# Varying a minibinder against a NUDIX hydrolase

Our target was a NUDIX hydrolase from Alphaproteobacteria.

Target sequence: MTECKLKGPSVKRIPEGDDRERLVCPDCGFIDYQNPRIVVGVVCTWQDKFLMCRRAIEPSVGKWTFPAGFMELNETVSEGAAREAREEAGIDVDVQDLIGIYQVPSVGHVMMMYRGVMRSPDYKAGIESLEVALFDWEDLPWDDLAFPSVEWTLRRYHAVRHEKDVQVAVENAVSHKFK

Starting binder: RLTILERLRELREREDDEVSYELMEIAAQIRRLRAYGGNPEEAERLLQLLRANEERFYRFWKEERREEEEEQ

Computed backbone of the complex, before any changes:
Amino acid sequence: MTECKLKGPSVKRIPEGDDRERLVCPDCGFIDYQNPRIVVGVVCTWQDKFLMCRRAIEPSVGKWTFPAGFMELNETVSEGAAREAREEAGIDVDVQDLIGIYQVPSVGHVMMMYRGVMRSPDYKAGIESLEVALFDWEDLPWDDLAFPSVEWTLRRYHAVRHEKDVQVAVENAVSHKFK
Amino acid sequence: RLTILERLRELREREDDEVSYELMEIAAQIRRLRAYGGNPEEAERLLQLLRANEERFYRFWKEERREEEEEQ
């Protein structure tokens, strides 16, 4: 089989006018500027119950999360959150306030976390979900949450659940404890 | 592929929240390896190591929550 003619941006060097190593194509000089990726997520409620998805895909298969995923081109962050909710749980959510930003610098994630209200109680597990369910706050599966950002965001939601003018909280993965 | 194994070994010994997200990135790398004609036995072995790391992380995280509850 013929190998690919172009190697792509496979060489690390400091481009002219830059201050750090980048991946550069050795054939054409294209610079692959690798930037953080945006995750969009939304805590979805119906009459004070929380819509949670049990993950069907790696990592954390079988663990619970609210709908979330990577932002796509040609959408706003709130539109992306609504899309993820539809894809993962089959719900129609009115995405409201941004309540928090959760950051993981080591892997380059910035997570934009919203709250939102479901327009109906109807839900249907998407391909990425083993199941979907509504939980009272007291019954949330705290010991089976998929990621620390899920716990942080749920607790952030609870802290601001009665506020109409929400200030955005910012948290890093290394320190996610609530005070 | 060699990088994946080394990262899994390093992550097995870490106790912090970033482990969860580093495992997410490694899971994506294993899927790519499998999709582009990688050895399926090697991919499955790496997934087993990934799952072992996940189990260790969840034990750490559950203990961390318990300690936080005792402080309140």

All the structures and binding effects you will meet here were computed, not measured.

## 1. D17Y, M24L and R65Q

We began with D17Y, M24L and R65Q. The binder's Asp17 touched target Pro148 and Ala173, and its Met24 lay against Pro59 and Phe147. Its Arg65 formed salt bridges with target Asp143 and Glu151 and hydrogen-bonded to the Trp142 backbone.

This variant was predicted to bind far worse than the start. It sat differently: Tyr17 only grazed target Phe178, Leu24 touched Pro59, Phe147 and Phe178, and Gln65 found no steady partner. Neutral glutamine cannot form salt bridges, which may explain part of the loss.

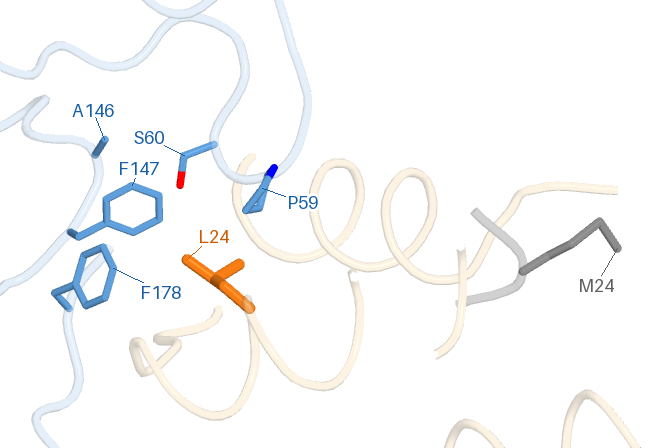
M24L near target Pro59, Phe147 and Phe178, with the old binder laid onto the new pose and, as in all close-ups, the old side chain gray, the new orange and the target's residues blue. Each close-up shows one of several predicted models, with close polar atoms joined by dashes; the discussion ignores those that don't recur across predictions.

## 2. E22Y, M24Y and R65N

Next came E22Y, M24Y and R65N, replacing the binder's Glu22, which rested against target Val107, along with the same Met24 and Arg65.

The predicted effect was much weaker binding. The model could not place this binder reliably, so we had no new contacts to read. Added bulk and lost charge were both suspects.

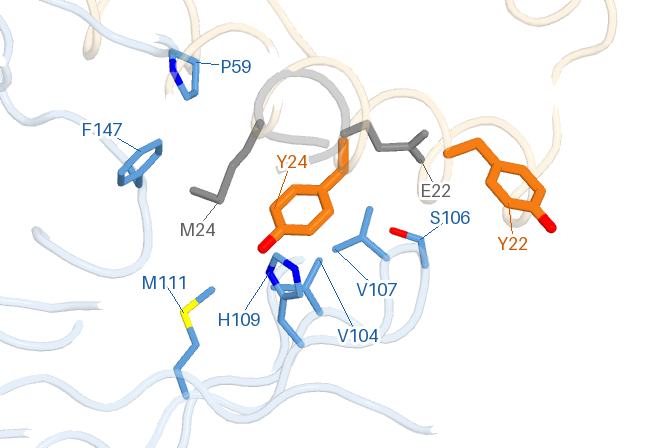
M24Y and E22Y, laid onto the earlier pose, near target Pro59, Val107 and Phe147.

## 3. D17T, E22Y and R65F

D17T, E22Y and R65F revisited the binder residues facing target Pro148, Val107 and the acidic pair Asp143 and Glu151, respectively.

Contact with the target was expected to weaken sharply, and again no dependable pose emerged. Notice that every variant so far had removed Arg65. That suggested its charge mattered, although it never changed alone.

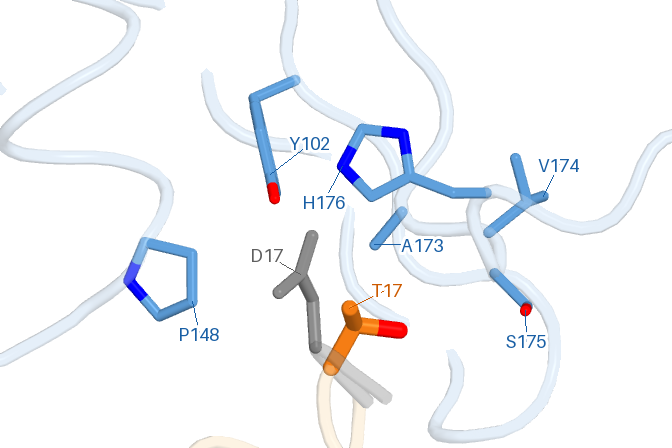
D17T near target Pro148, Ala173 and Val174.

## 4. M24L

Now take M24L by itself. Met24, on the binder's second helix, had touched target Pro59 and Phe147.

The binder's predicted hold tightened, making this the best design so far. Leu24 kept only the Pro59 contact, while binder Glu25 gained packing against target His109. Leucine is hydrophobic but less flexible than methionine, and perhaps let the helix settle better. So this mutation alone was unlikely to explain the first variant's loss.

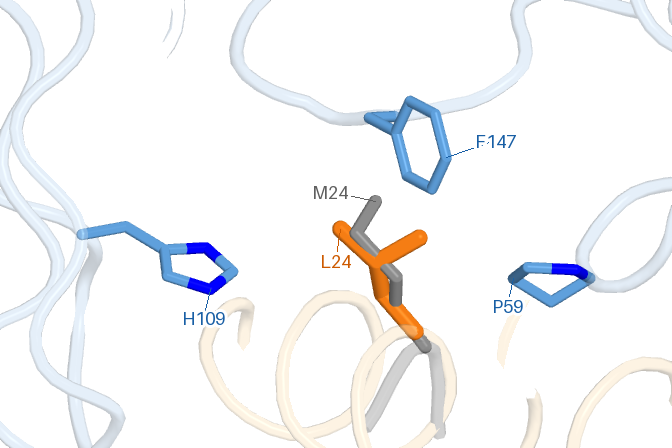
M24L beside target Pro59, His109 and Phe147.

## 5. R31H, E54P and Y58F

With Leu24 in place, we came to R31H, E54P and Y58F. Binder Arg31 hydrogen-bonded to the backbone of target Glu58, and binder Glu54 to that of Ser60. Binder Tyr58 bonded to target Ser60 and the Ala146 backbone.

As a binder, this variant was predicted to be far inferior to the best design so far. Its position on the target was unresolved. Proline may have disrupted the third helix, and phenylalanine lacks tyrosine's hydrogen-bonding hydroxyl.

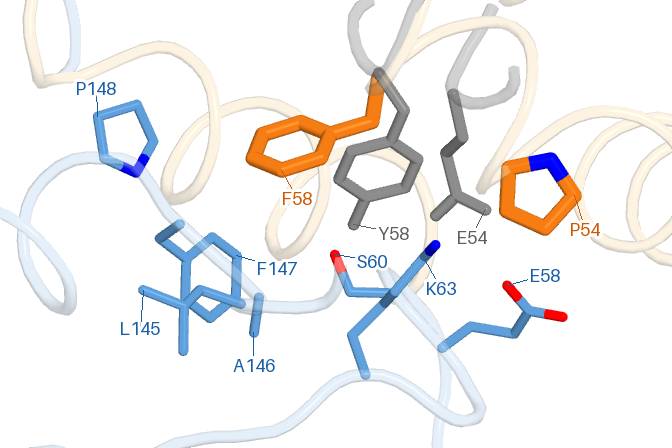
Y58F and E54P, laid onto the earlier pose, near target Glu58, Ser60 and Ala146.

## 6. S20A, Y36E and Y58H

Then came S20A, Y36E and Y58H. The binder's Ser20 touched target Pro148, its Tyr36 had no steady partner, and its Tyr58 supplemented those hydrogen bonds by leaning on target Lys63.

Binding was predicted to get stronger, and all three mutations were carried forward. Ala20 stayed on Pro148, Glu36 remained unengaged, and His58 bonded to Ser60 while touching Lys63 and Ala146. Alanine favors helices and histidine offers a compact polar ring, but we could not apportion the credit.

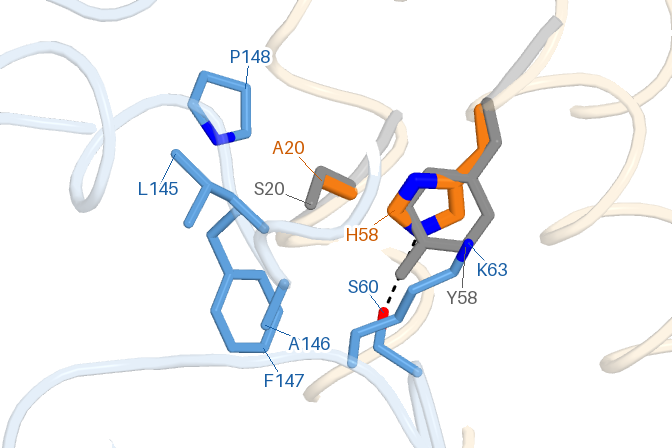
Y58H and S20A near target Ser60, Lys63, Ala146 and Pro148.

## 7. R14L, E22P and R31P

R14L changed a binder loop residue with no steady target contact. E22P and R31P changed the second helix where it met target Val107 and Glu58.

The modelled interaction weakened greatly. Pro22 still touched Val107, but Leu14 and Pro31 had no lasting contacts, and binder Glu18 lost its bond to target Ser106. Proline cannot donate a backbone hydrogen bond, so two of them probably strained this helix.

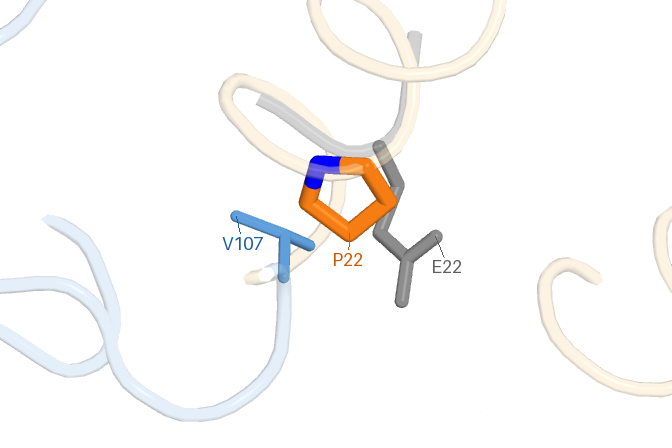
E22P beside target Val107.

## 8. D17W, L24I and E25Y

Consider D17W, L24I and E25Y. Binder Asp17 lay against target Pro148, Ala173 and Val174, and Leu24 against Pro59. Binder Glu25 formed a salt bridge with target Arg37 and a hydrogen bond with His109.

The computed grip loosened considerably. Trp17 reached target Pro148, His176 and Phe178, and Ile24 touched Pro59 and Phe147, but Tyr25 engaged nothing steadily. The extra packing perhaps could not repay the loss of a well-paired acid.

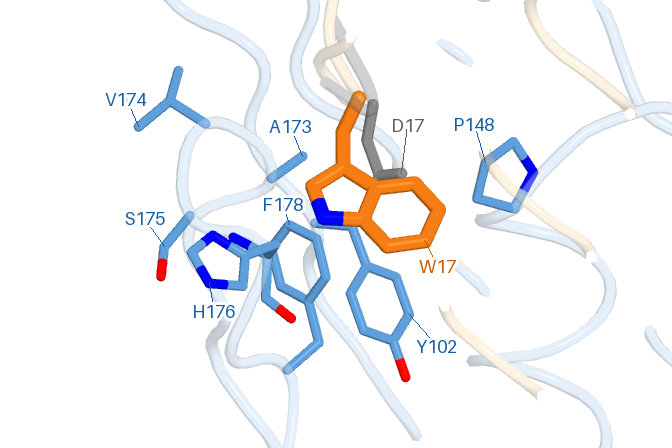
D17W near target Pro148, His176 and Phe178.

## 9. E54K, W61F and R65H

E54K, W61F and R65H all fell on the binder's third helix. Glu54 touched target Pro59 and Ser60, Trp61 covered Leu145, Phe147 and Pro148 and bonded to Glu151, and Arg65 paired with Asp143 and Glu151.

This variant was expected to bind far worse than the best design so far. None of the new residues kept a steady contact, and binder His58 lost its bond to target Ser60. Changing three contact points together apparently released much of this helix.

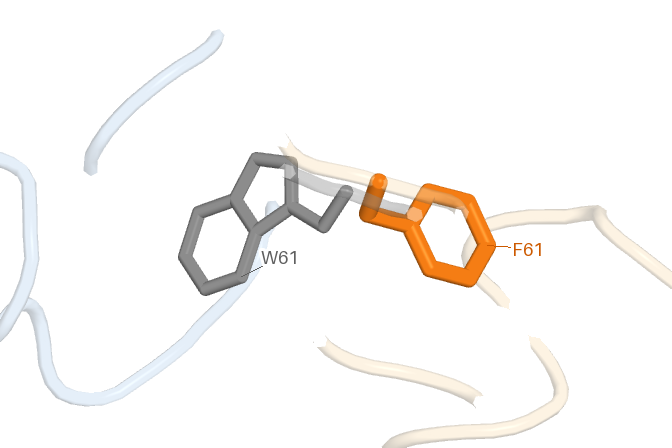
W61F, with the old binder laid onto the new pose and no target residue near enough to draw.

## 10. L24T, R31M and F57M

Next were L24T, R31M and F57M. In the binder, Leu24 met target Pro59, Arg31 bonded to the Glu58 backbone, and Phe57 rested on Pro148.

The computed result was much weaker binding. Thr24 still touched Pro59, but neither methionine found a steady partner. Aromatic rings stack well on proline, so losing Phe57 may have hurt, as may threonine's poorer fit to a helix.

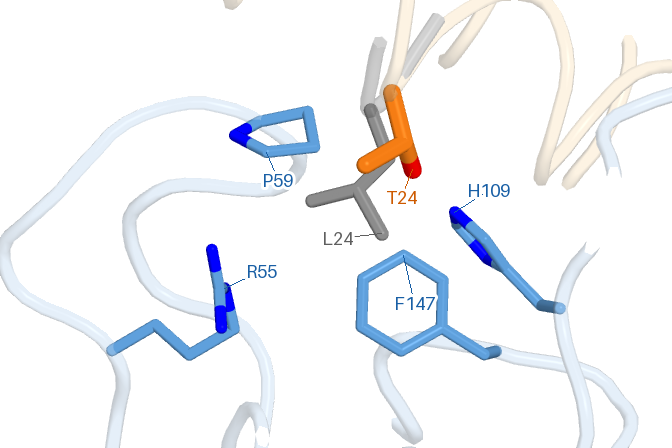
L24T near target Pro59, His109 and Phe147.

## 11. E15D, Y21K and R31H

E15D altered an unengaged binder loop residue, R31H the partner of target Glu58, and Y21K a central contact. Binder Tyr21 nestled among target Tyr102, Val104, Met111, Phe147 and Pro148, and hydrogen-bonded to Ser149.

Contact was predicted to weaken drastically, with no trustworthy pose. Putting charged lysine in a largely hydrophobic pocket was the most plausible cause, though it was not tested alone.

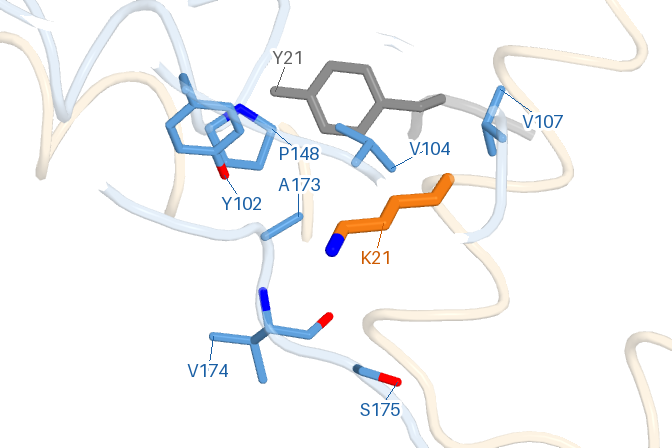
Y21K, laid onto the earlier pose, near target Tyr102, Val104 and Pro148.

## 12. D16H, D17L and A20Y

D16H, D17L and A20Y clustered around the start of the binder's second helix. Asp16 touched target Ser175 and His176, while Asp17 and Ala20 both met Pro148.

The expected hold loosened markedly. His16 moved to target Lys177, Leu17 touched Pro148, His176 and Phe178, and Tyr20 met Phe147 and Pro148. Binder Glu22 and Glu54 lost their packing on target Val107 and Pro59, so the added bulk may have displaced established contacts.

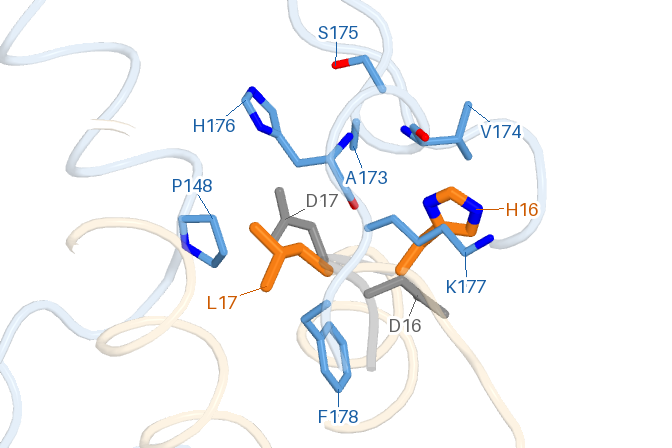
D17L and D16H near target Pro148, His176, Lys177 and Phe178.

## 13. E15Q, E54T and W61V

Now to E15Q, E54T and W61V. Binder Glu15 had no steady partner, Glu54 bonded to target Ser60 while sitting near the like-charged Glu58, and Trp61 covered the stretch around Phe147.

The variant was predicted to be on par with the best design so far, and was not kept. Val61 lost the tryptophan's contacts, while Thr54 touched Ser60. Binder Gln15 made a backbone hydrogen bond with target Lys177, and binder Glu64 gained a salt bridge there. These gains may have offset the missing ring.

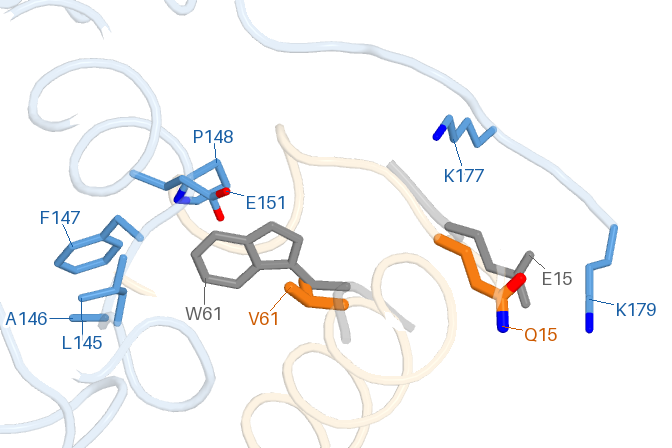
W61V and E15Q near target Phe147, Glu151, Lys177 and Lys179.

## 14. E18M

E18M came alone. Binder Glu18 hydrogen-bonded to target Ser106, touched Ser175 and made a backbone bond with Val174.

The predicted effect was weaker binding. Met18 packed against target Val104, Ala173 and Val174, but both hydrogen bonds were gone. This site seemed to value a polar partner over additional hydrophobic contact.

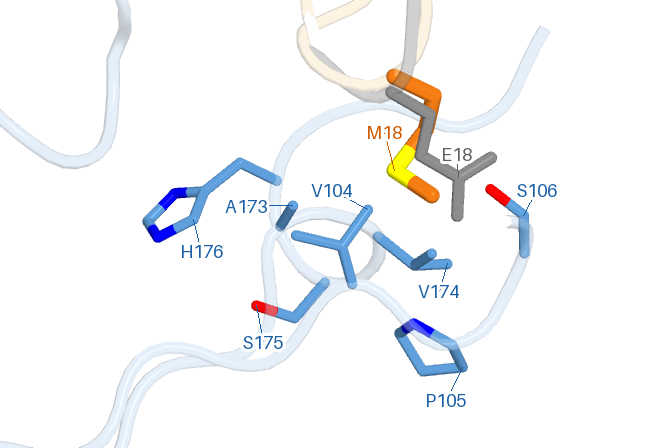
E18M near target Val104, Ser106 and Val174.

## 15. E15D, Y21F and R31K

E15D, Y21F and R31K were all conservative. Binder Glu15 was unengaged, Tyr21 filled its pocket and bonded to target Ser149, and Arg31 bonded to the Glu58 backbone.

The modelled binding persisted about unchanged, and we kept the earlier design. Asp15 touched target Lys179, Lys31 had no steady contact, and Phe21 filled the pocket without the hydrogen bonds. Set beside the lysine variant, this suggested that the ring at position 21 mattered more than its hydroxyl.

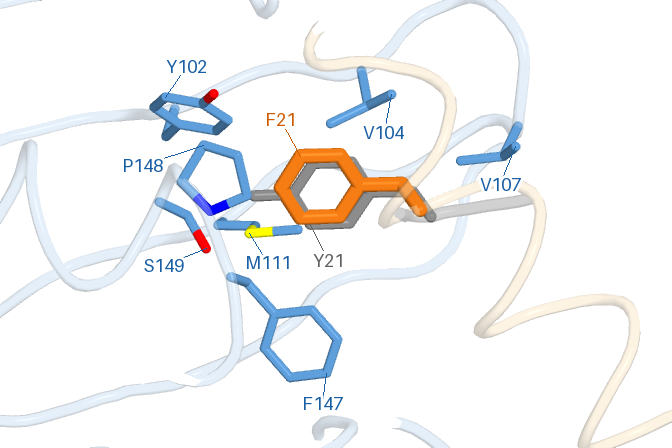
Y21F among target Val104, Met111, Phe147 and Ser149.

## 16. E22L

E22L replaced binder Glu22, whose only steady contact was with target Val107.

The computed hold loosened severely, and the binder could not be reliably positioned. You might have expected leucine to suit a valine neighbor, and the contacts did not explain this result. Still, the variants with tyrosine or proline here had also fared badly.

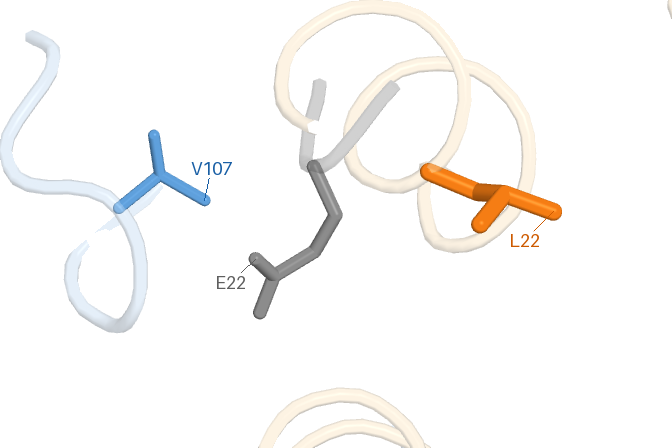
E22L, laid onto the earlier pose, beside target Val107.

## 17. R1G, D17F and A28M

We then had R1G, D17F and A28M. The binder's Arg1 and Ala28 had no steady target contacts, while Asp17 touched target Pro148, Ala173 and Val174.

This variant was predicted to bind better than the best design so far, and took its place. Gly1 stayed unengaged, Phe17 packed against target Pro148 and Trp152, and Met28 reached Arg37 and Phe70. Binder Glu64 paired with target Lys177, although His58 lost its bond to Ser60. The two new hydrophobic contact sites plausibly helped, but neither was isolated. Other replacements at position 17 had not been seen reaching Trp152.

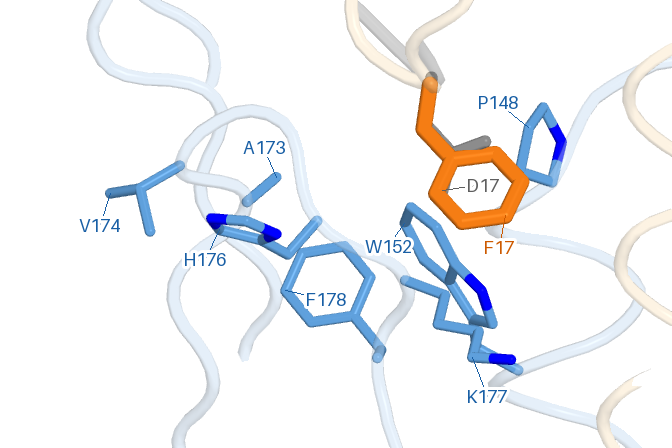
D17F near target Pro148 and Trp152.

## 18. E54M

E54M removed the binder acid that lay near target Glu58, touched Pro59 and bonded to the Ser60 backbone.

The variant was predicted to be a far poorer binder than the best design so far. The pose shifted, Met54 touched target Ile57, and binder Phe17 and Ala20 lost Trp152 and Pro148, respectively. Since threonine had been tolerated here alongside other mutations, the position may need a polar group near Ser60 more than a charge.

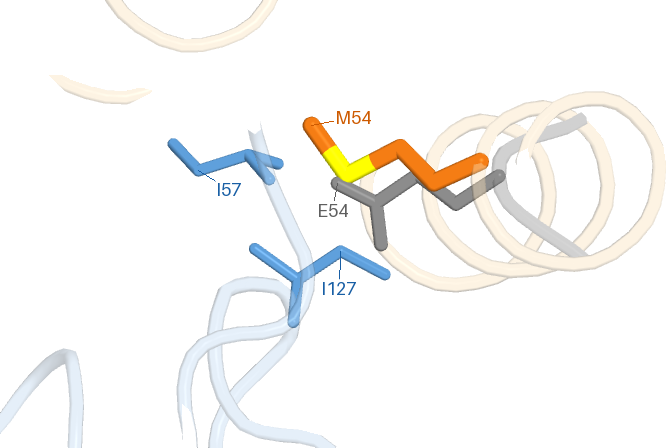
E54M near target Ile57 and Ile127, with the old binder laid onto the new pose.

## What this target wants

The best design overall was variant 17, carrying R1G, D17F, S20A, M24L, A28M, Y36E and Y58H. It had a confidently modelled interface and was predicted to bind far better than the start.

Final sequence: GLTILERLRELREREDFEVAYELLEIAMQIRRLRAEGGNPEEAERLLQLLRANEERFHRFWKEERREEEEEQ

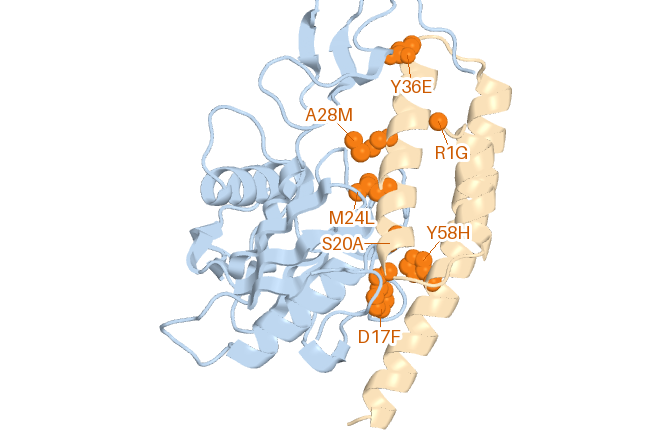
The final complex, with the target pale blue, the binder pale orange and the side chains that differ from the start as orange spheres.

The predictions favored a hydrophobic center: an aromatic ring at binder position 21 against target Val104, Met111, Phe147 and Pro148, and leucine at 24 against Pro59. The best design surrounded target Pro148 with Phe17, a small Ala20, Phe57 and Trp61, though the tryptophan was replaceable in one combination. Its Met28 extended the packing to target Phe70.

Around that center, they favored polar partners: binder Glu18 for target Ser106, and a polar residue at 54, with glutamate the safest choice, for Ser60. Binder Glu25 for target Arg37 and His109, and Arg65 for Asp143 and Glu151, also looked worth keeping, though that evidence came only from combined mutations. Glu22 was best left alone, for reasons that stayed unclear.

They argued against prolines within the contacting helices, a charge in the central pocket, and trading binder Glu18, Glu22 or Glu54 for hydrophobic side chains.